Mutating a nanobody against a bacteriocin immunity protein

The target is a bacteriocin immunity protein from Lacticaseibacillus, or possibly one domain of it. The binding site combines a helical surface with neighbouring loops, including the C-terminal tail.

Target sequence: MKRKESVLSQLPALIADPTTTGPELEILKHAEERRQKGNNEEGIAYEIRTGLQPLAIGQKLSPKVVDFLTQVASQYLGMGNRGNIIF

Starting nanobody (VHH) sequence: EVQLVESGGGLVQPGGSLRLSCAASGFIFILFFMSWVRQAPGKGLEWVATIATKGDETDYVDSVQGRFTISRDNAKKSLYLQMNSLRAEDTAVYYCARHNFGGPPYSGRFDKRGQGTLVTVSS

Co-folded model of the target and the binder:
Amino acid sequence: MKRKESVLSQLPALIADPTTTGPELEILKHAEERRQKGNNEEGIAYEIRTGLQPLAIGQKLSPKVVDFLTQVASQYLGMGNRGNIIF
Amino acid sequence: EVQLVESGGGLVQPGGSLRLSCAASGFIFILFFMSWVRQAPGKGLEWVATIATKGDETDYVDSVQGRFTISRDNAKKSLYLQMNSLRAEDTAVYYCARHNFGGPPYSGRFDKRGQGTLVTVSS
Repeated sequence: MKRKESVLSQLPALIADPTTTGPELEILKHAEERRQKGNNEEGIAYEIRTGLQPLAIGQKLSPKVVDFLTQVASQYLGMGNRGNIIF
Repeated sequence: EVQLVESGGGLVQPGGSLRLSCAASGFIFILFFMSWVRQAPGKGLEWVATIATKGDETDYVDSVQGRFTISRDNAKKSLYLQMNSLRAEDTAVYYCARHNFGGPPYSGRFDKRGQGTLVTVSS
């Protein structure tokens, strides 16, 4: 059925990548520590996106982290409930 | 400045087709789930369809399932709605909407929409 590896398995490579910035590393390293402890991956994904949100809004994310966040959203946020749509 | 600009609306007969487009600018498009929502004359907003960041998952309100197709082109920062087998009850202003960046629970909340494009389905 599904053979997809966790997107979070990319964390060590992102942390080691020279293009990843200090503000990004702060969030990613904490997430990797939680992953190594076996913490819930859905919760880790939420922490990553929430923590990097200021950089996303400010358009200050490195390209590899943008691609990573896109995958995190696709794998963990899902379509959710169809609840009432509010602006 | 974040902008979403819808186009492609118009007058069409029942059973006809239209393709709506939405041009996005001012934000990193590929990070956001996107939706179409609509508002019929004198009615509230109704969710129509949602597409995931990579386009690999979609969902539709039951009344349009099988007739409408949501798609996105991340390279062009564009969102689309192909509408087939149109019915009078599909008459509405259609809005392109950006979901909140992230935060559980996922509720389908939106933080930006465009000006809308009018679709009128009339015999």

All structures and outcomes here are computed predictions, not experimental measurements. Residues are numbered sequentially along each chain, not by an antibody scheme.

At the start, the binder's CDR1 and CDR2 loops lie against the target helix carrying Val66, Thr70 and Ser74, while its framework and CDR3 meet the tail around Ile85 and Phe87. Each mutant is made from, and compared with, the best design so far, called the incumbent.

Problem: Binder Lys54, in CDR2, sits beside that helix. What does K54L do?

Solution: The predicted effect is positive, and this mutant becomes the incumbent. Leucine keeps lysine's contacts with target Thr70 and Ser74 and adds Gln71. Elsewhere, binder Thr53 now meets target Ala73, and binder Pro105 meets target Leu77. A branched, uncharged side chain probably fits this surface better than a flexible, charged one.

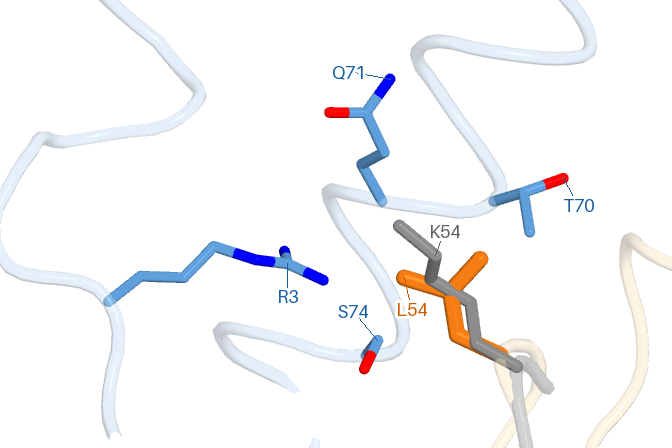
K54L is shown with the old side chain in gray, the new one in orange, and target Arg3, Thr70, Gln71 and Ser74 in blue. Only one of the repeated predictions is pictured each time, with dashes for its possible hydrogen bonds; some don't hold up in repeat predictions, and the text doesn't count them.

Problem: F33Q replaces an aromatic ring in CDR1 with a polar amide. How does the mutant fare?

Solution: It is predicted to bind far more weakly. Binder Phe33 rests against target Ala73, Leu77, Gly78 and Met79, a largely nonpolar patch that presumably offers an amide little in return for shedding water. The mutant cannot be placed reliably, so its contacts are unknown.

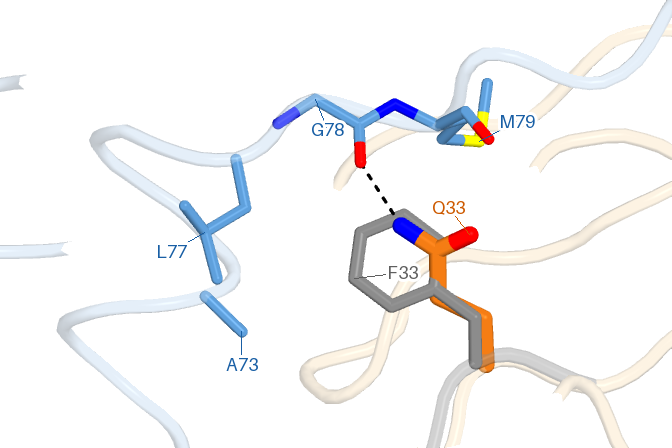
F33Q is shown with target Ala73, Leu77, Gly78 and Met79.

Problem: What about F33V, which puts a small hydrophobic residue there?

Solution: The predicted effect is strongly negative, and Phe33 stays. Again no trustworthy complex emerges. Since valine and glutamine both fail, the patch from target Ala73 to Met79 seems to need the ring's size and shape as well as its nonpolar character.

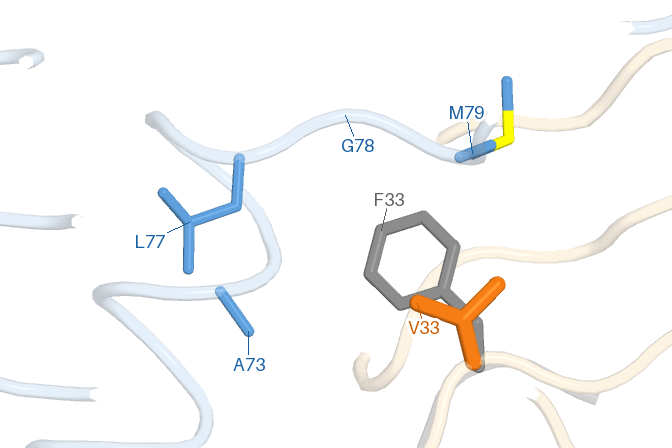
F33V appears beside target Ala73, Leu77, Gly78 and Met79.

Problem: A52N introduces an amide into CDR2. What follows?

Solution: The mutant is predicted to bind more tightly, so Asn52 joins Leu54 in the incumbent. Alanine only grazes target Met79, whereas asparagine forms a hydrogen bond with target Ser74. The gain plausibly comes from giving that hydroxyl a polar partner within reach.

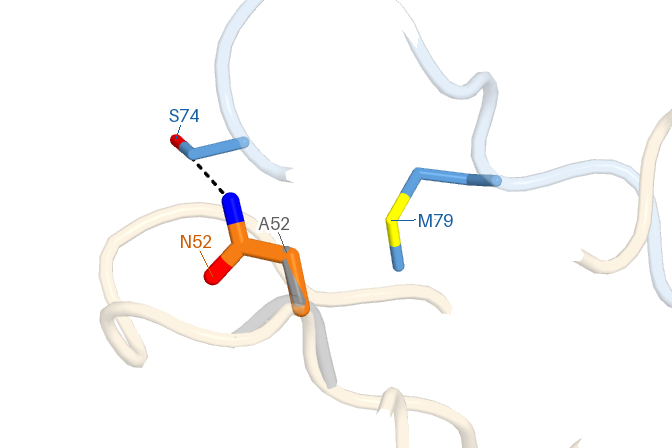
A52N is drawn with target Ser74 and Met79.

Problem: Does N100L, a polar-to-hydrophobic mutation in CDR3, change anything?

Solution: The predicted effect is neutral, and the incumbent stands. Neither asparagine nor leucine keeps up a contact with the target, so the added hydrophobic surface apparently has nothing there to cover.

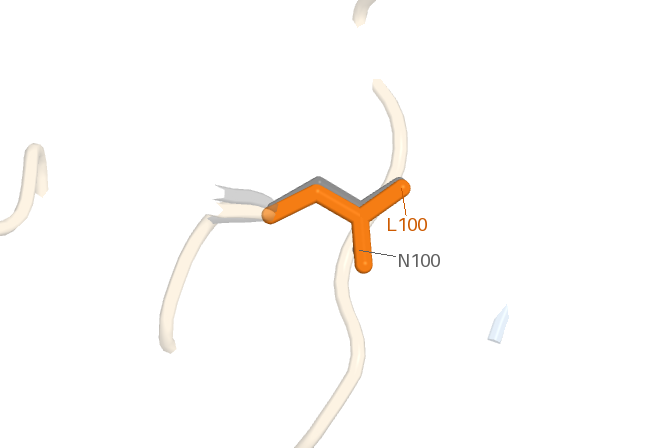
N100L is shown with no target residue near enough to draw.

Problem: In CDR1, I30S exchanges a branched hydrocarbon for a small side chain with a hydroxyl. Which way does the prediction move?

Solution: The predicted effect is positive, and Ser30 is carried forward. Isoleucine touches target Val66 and bonds to target Thr70 through its backbone. Serine gives up Val66 and hydrogen-bonds to Thr70 with its side chain. Binder Leu31 also gains contact with Thr70, and binder Thr53 gains a hydrogen bond to the backbone of target Ser74. The smaller residue may let both loops settle against the helix.

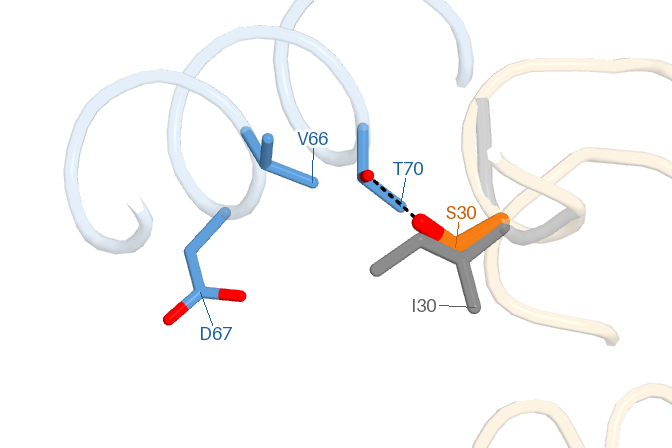
I30S is shown with target Val66, Asp67 and Thr70.

Problem: Next door, L31V shortens a hydrophobic side chain. What is the result?

Solution: This mutant is predicted to bind more weakly and is set aside. Valine preserves the backbone hydrogen bond to target Arg49 but loses leucine's packing against target Val66, Leu69 and Thr70, probably for lack of reach. New contacts, from binder Ile28 to target Leu61 and from the binder's Ser30 backbone to Thr70, evidently do not compensate.

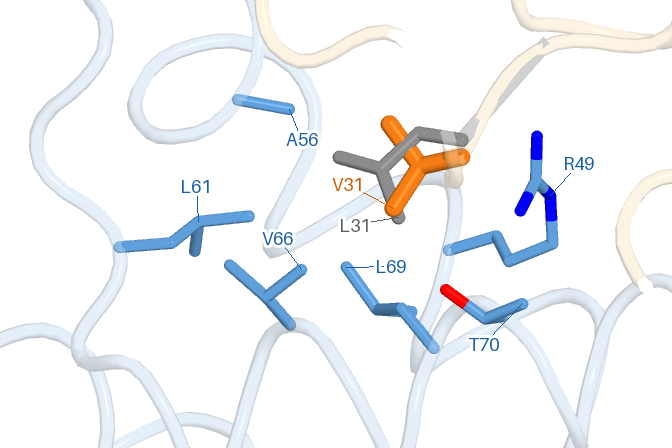
L31V appears among target Arg49, Ala56, Leu61, Val66, Leu69 and Thr70.

Problem: What happens when G108Y adds a large ring to CDR3?

Solution: Predicted binding is about the same, so Gly108 stays. Glycine just brushes target Ile86, while tyrosine lies against target Asn81 and Arg82 and makes a main-chain hydrogen bond with the Ile86 backbone. Binder Arg109 also reaches Ile86, but binder Leu45 loses target Ile85. The contacts do not explain why these additions bring no gain.

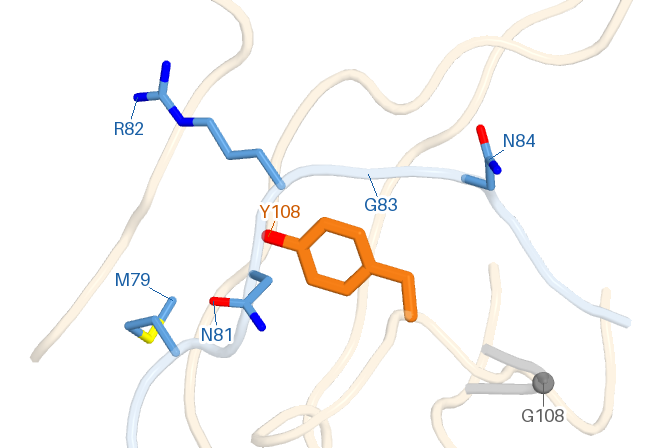
G108Y is shown with target Met79, Asn81, Arg82, Gly83 and Asn84, with the old binder laid onto the new pose.

Problem: D59F swaps an acid in CDR2 for an aromatic ring. How does it compare?

Solution: The predicted effect is negative, and Asp59 is retained. The mutation trades a salt bridge with target Arg82 for contact with target Met79. Binder Tyr60 loses its backbone hydrogen bond to Arg82, and binder Phe33 and Glu57 lose Met79, although binder Trp47 gains it and Arg109 gains target Ile86. The charge pairing seems worth more than the rearranged packing.

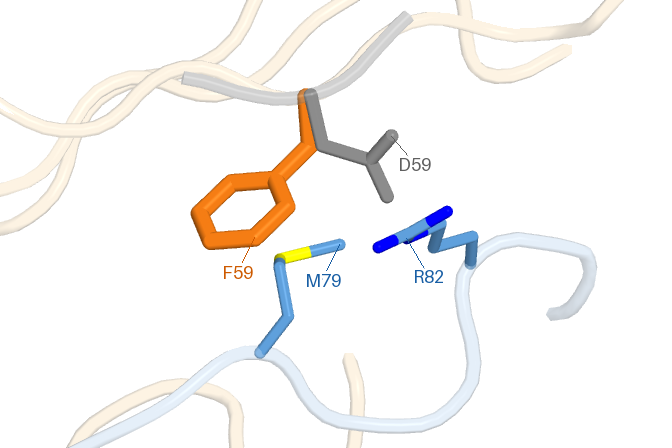
D59F is drawn with target Met79 and Arg82.

Problem: Y106H substitutes one ring for another in CDR3. What should we expect?

Solution: The mutant is predicted to bind about as tightly as the incumbent and is not kept. Tyrosine has no lasting target contact, and histidine merely skims target Tyr46, which suggests a peripheral position.

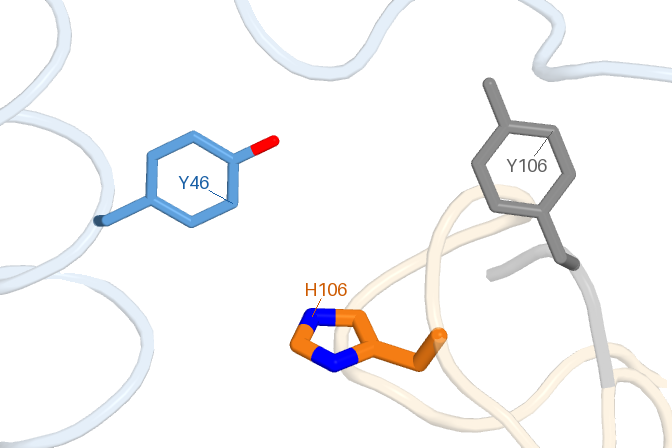
Y106H is shown near target Tyr46, with the old binder superimposed on the new pose.

Problem: G103P puts rigid proline in place of flexible glycine in CDR3. What does that do?

Solution: There is essentially no predicted change, and Gly103 remains. Glycine lightly touches target Leu77, whereas proline rests against target Tyr46. Binder Pro104 shifts from target Met79 to Tyr46, binder Arg109 gains target Ile86, and binder Leu31 loses target Thr70. The gains and losses may simply cancel.

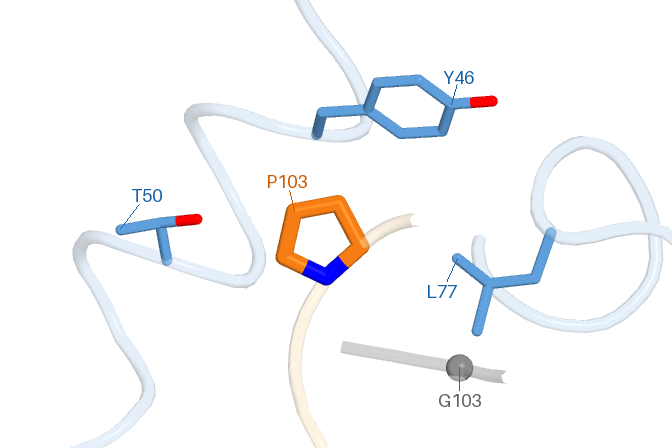
G103P appears with target Tyr46, Thr50 and Leu77, with the old binder overlaid on the new pose.

Problem: With Ser30 and Asn52 now in the binder, what comes of restoring lysine through L54K?

Solution: The reversion is predicted to bind more weakly, so Leu54 stays. Lysine keeps target Gln71 and Ser74 but loses Thr70. Binder Leu31 loses Thr70 too, although the Ser30 backbone gains a hydrogen bond to it. In both backgrounds leucine spans more of the helix than lysine, a likely reason for its advantage.

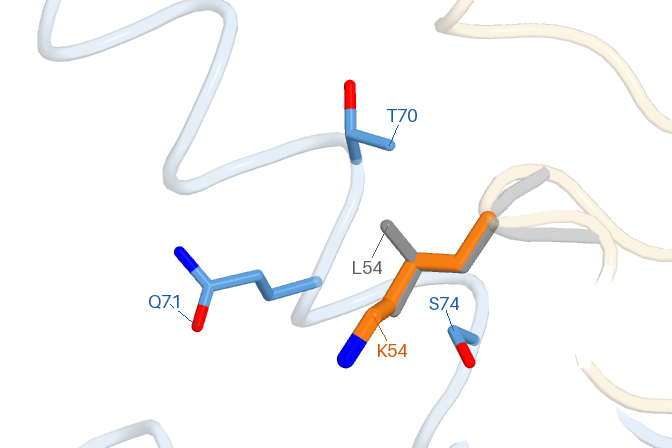
L54K is shown with target Thr70, Gln71 and Ser74.

Problem: T53D brings a negative charge into CDR2. How does the design respond?

Solution: The predicted effect is negative and large. Binder Thr53 hydrogen-bonds to the backbone of target Thr70 and Ser74 and nestles against Thr70 and Ala73. The mutant yields no dependable structure. One possible reason is that aspartate cannot donate a hydrogen bond as the hydroxyl can, and its charge would be costly to bury.

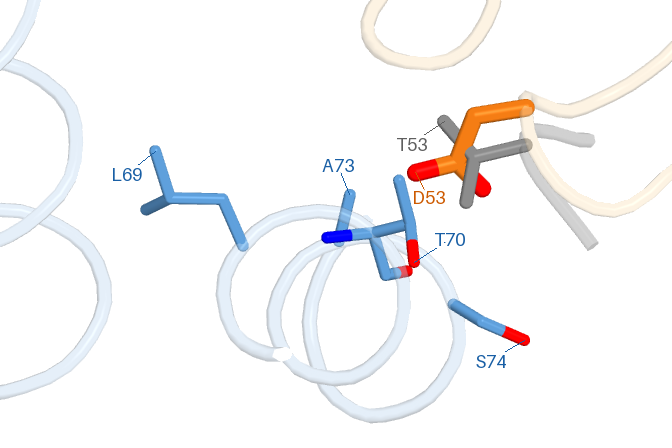
T53D is drawn with target Leu69, Thr70, Ala73 and Ser74.

Problem: What is the effect of L31G, which removes a CDR1 side chain?

Solution: The mutant is predicted to bind much more weakly. Its placement is too uncertain to read contacts from, but glycine has nothing to replace leucine against target Val66, Leu69 and Thr70, and it may loosen the loop. The decline from leucine through valine to glycine suggests that filling this space matters.

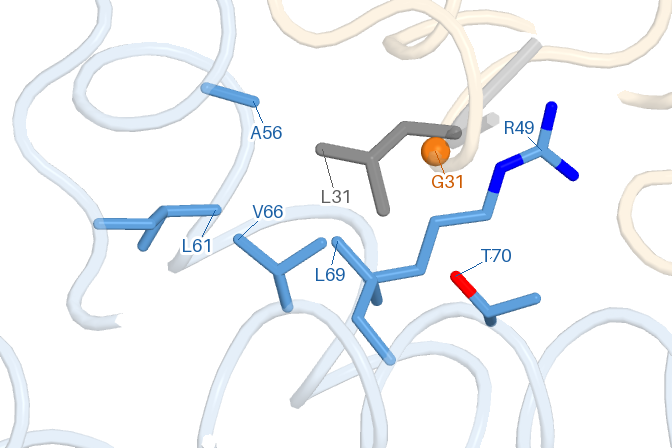
L31G is shown among target Arg49, Ala56, Leu61, Val66, Leu69 and Thr70.

Problem: Back in CDR2, how does the nonpolar substitution T53L fare?

Solution: A strongly negative effect is predicted, and Thr53 stays. Leucine still touches target Thr70 and Ala73, but the hydrogen bonds to the target backbone disappear. Binder Ser30 and Asn52 lose their bonds to target Thr70 and Ser74 respectively, and binder Phe33 loses Ala73. New contacts from binder Pro105 and Tyr106 around target Met79 and Gly80 do not rescue it. Together with T53D, this points to a need for a small, neutral hydrogen-bond donor.

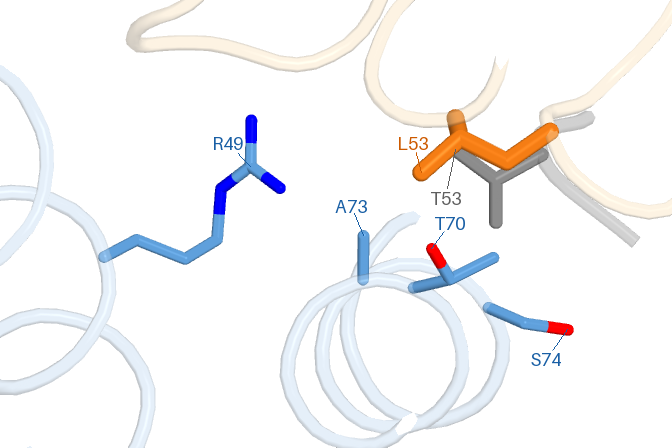
T53L appears with target Arg49, Thr70, Ala73 and Ser74.

Problem: S30Y moves a CDR1 hydroxyl to the end of an aromatic ring. What happens?

Solution: It is predicted to bind far more weakly, and Ser30 stays. Tyrosine contacts target Val66 and Thr70, hydrogen-bonds to target Asp67, and replaces serine's side-chain bond to Thr70 with a backbone one. However, binder Leu31 and Thr53 lose their packing against Thr70, and Thr53 loses its bond to the target's Ser74 backbone. As with isoleucine, bulk here seems to hold the neighbours off the helix.

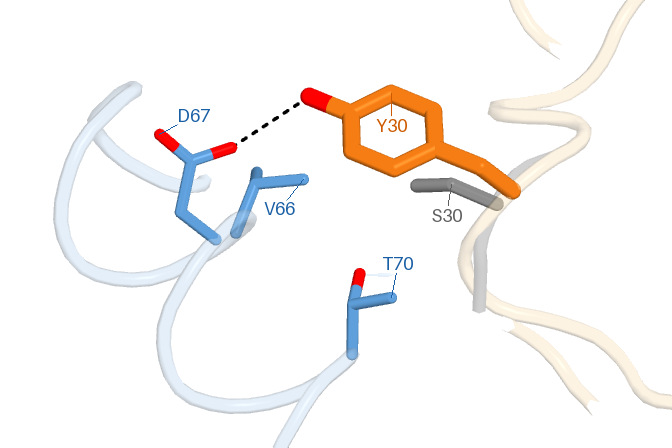
S30Y is shown with target Val66, Asp67 and Thr70.

The best design overall carries I30S, A52N and K54L, and it is predicted to bind far more tightly than the starting nanobody, with a confidently modelled interface.

Final sequence: EVQLVESGGGLVQPGGSLRLSCAASGFIFSLFFMSWVRQAPGKGLEWVATINTLGDETDYVDSVQGRFTISRDNAKKSLYLQMNSLRAEDTAVYYCARHNFGGPPYSGRFDKRGQGTLVTVSS

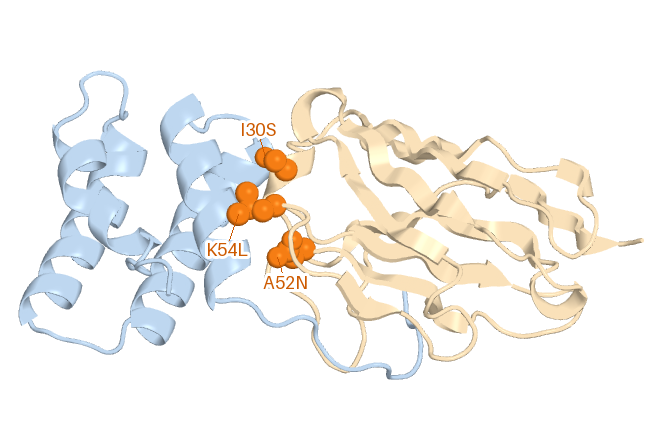
The whole final complex shows the target in pale blue and the binder in pale orange, with the side chains changed by I30S, A52N and K54L as orange spheres.

What, then, does this target want from a binder? Along the helix at target Thr70 and Ser74, the predictions favor compact hydrogen-bonding residues, namely binder Ser30, Asn52 and Thr53, with nonpolar Leu54 alongside. They also favor large hydrophobic side chains nearby: binder Leu31 against target Val66 and Leu69, and binder Phe33 against target Ala73, Leu77 and Met79. An acid at binder position 59 is preferred opposite target Arg82. Binder Phe101 covers target Arg49, Gln53 and Ala56, and binder Val37, Leu45, Trp47 and Phe110 receive the tail, though no mutant tests these positions.

The predictions argue against bulk at binder position 30, shrinking Leu31, losing the ring of Phe33, an acid or a larger hydrophobe at 53, lysine at 54, and trading away the Asp59 salt bridge. The mutations tried in CDR3 make little difference. Extra contacts alone are a poor guide, and the favored side chain is one that fits while letting its neighbours keep their hold on the helix.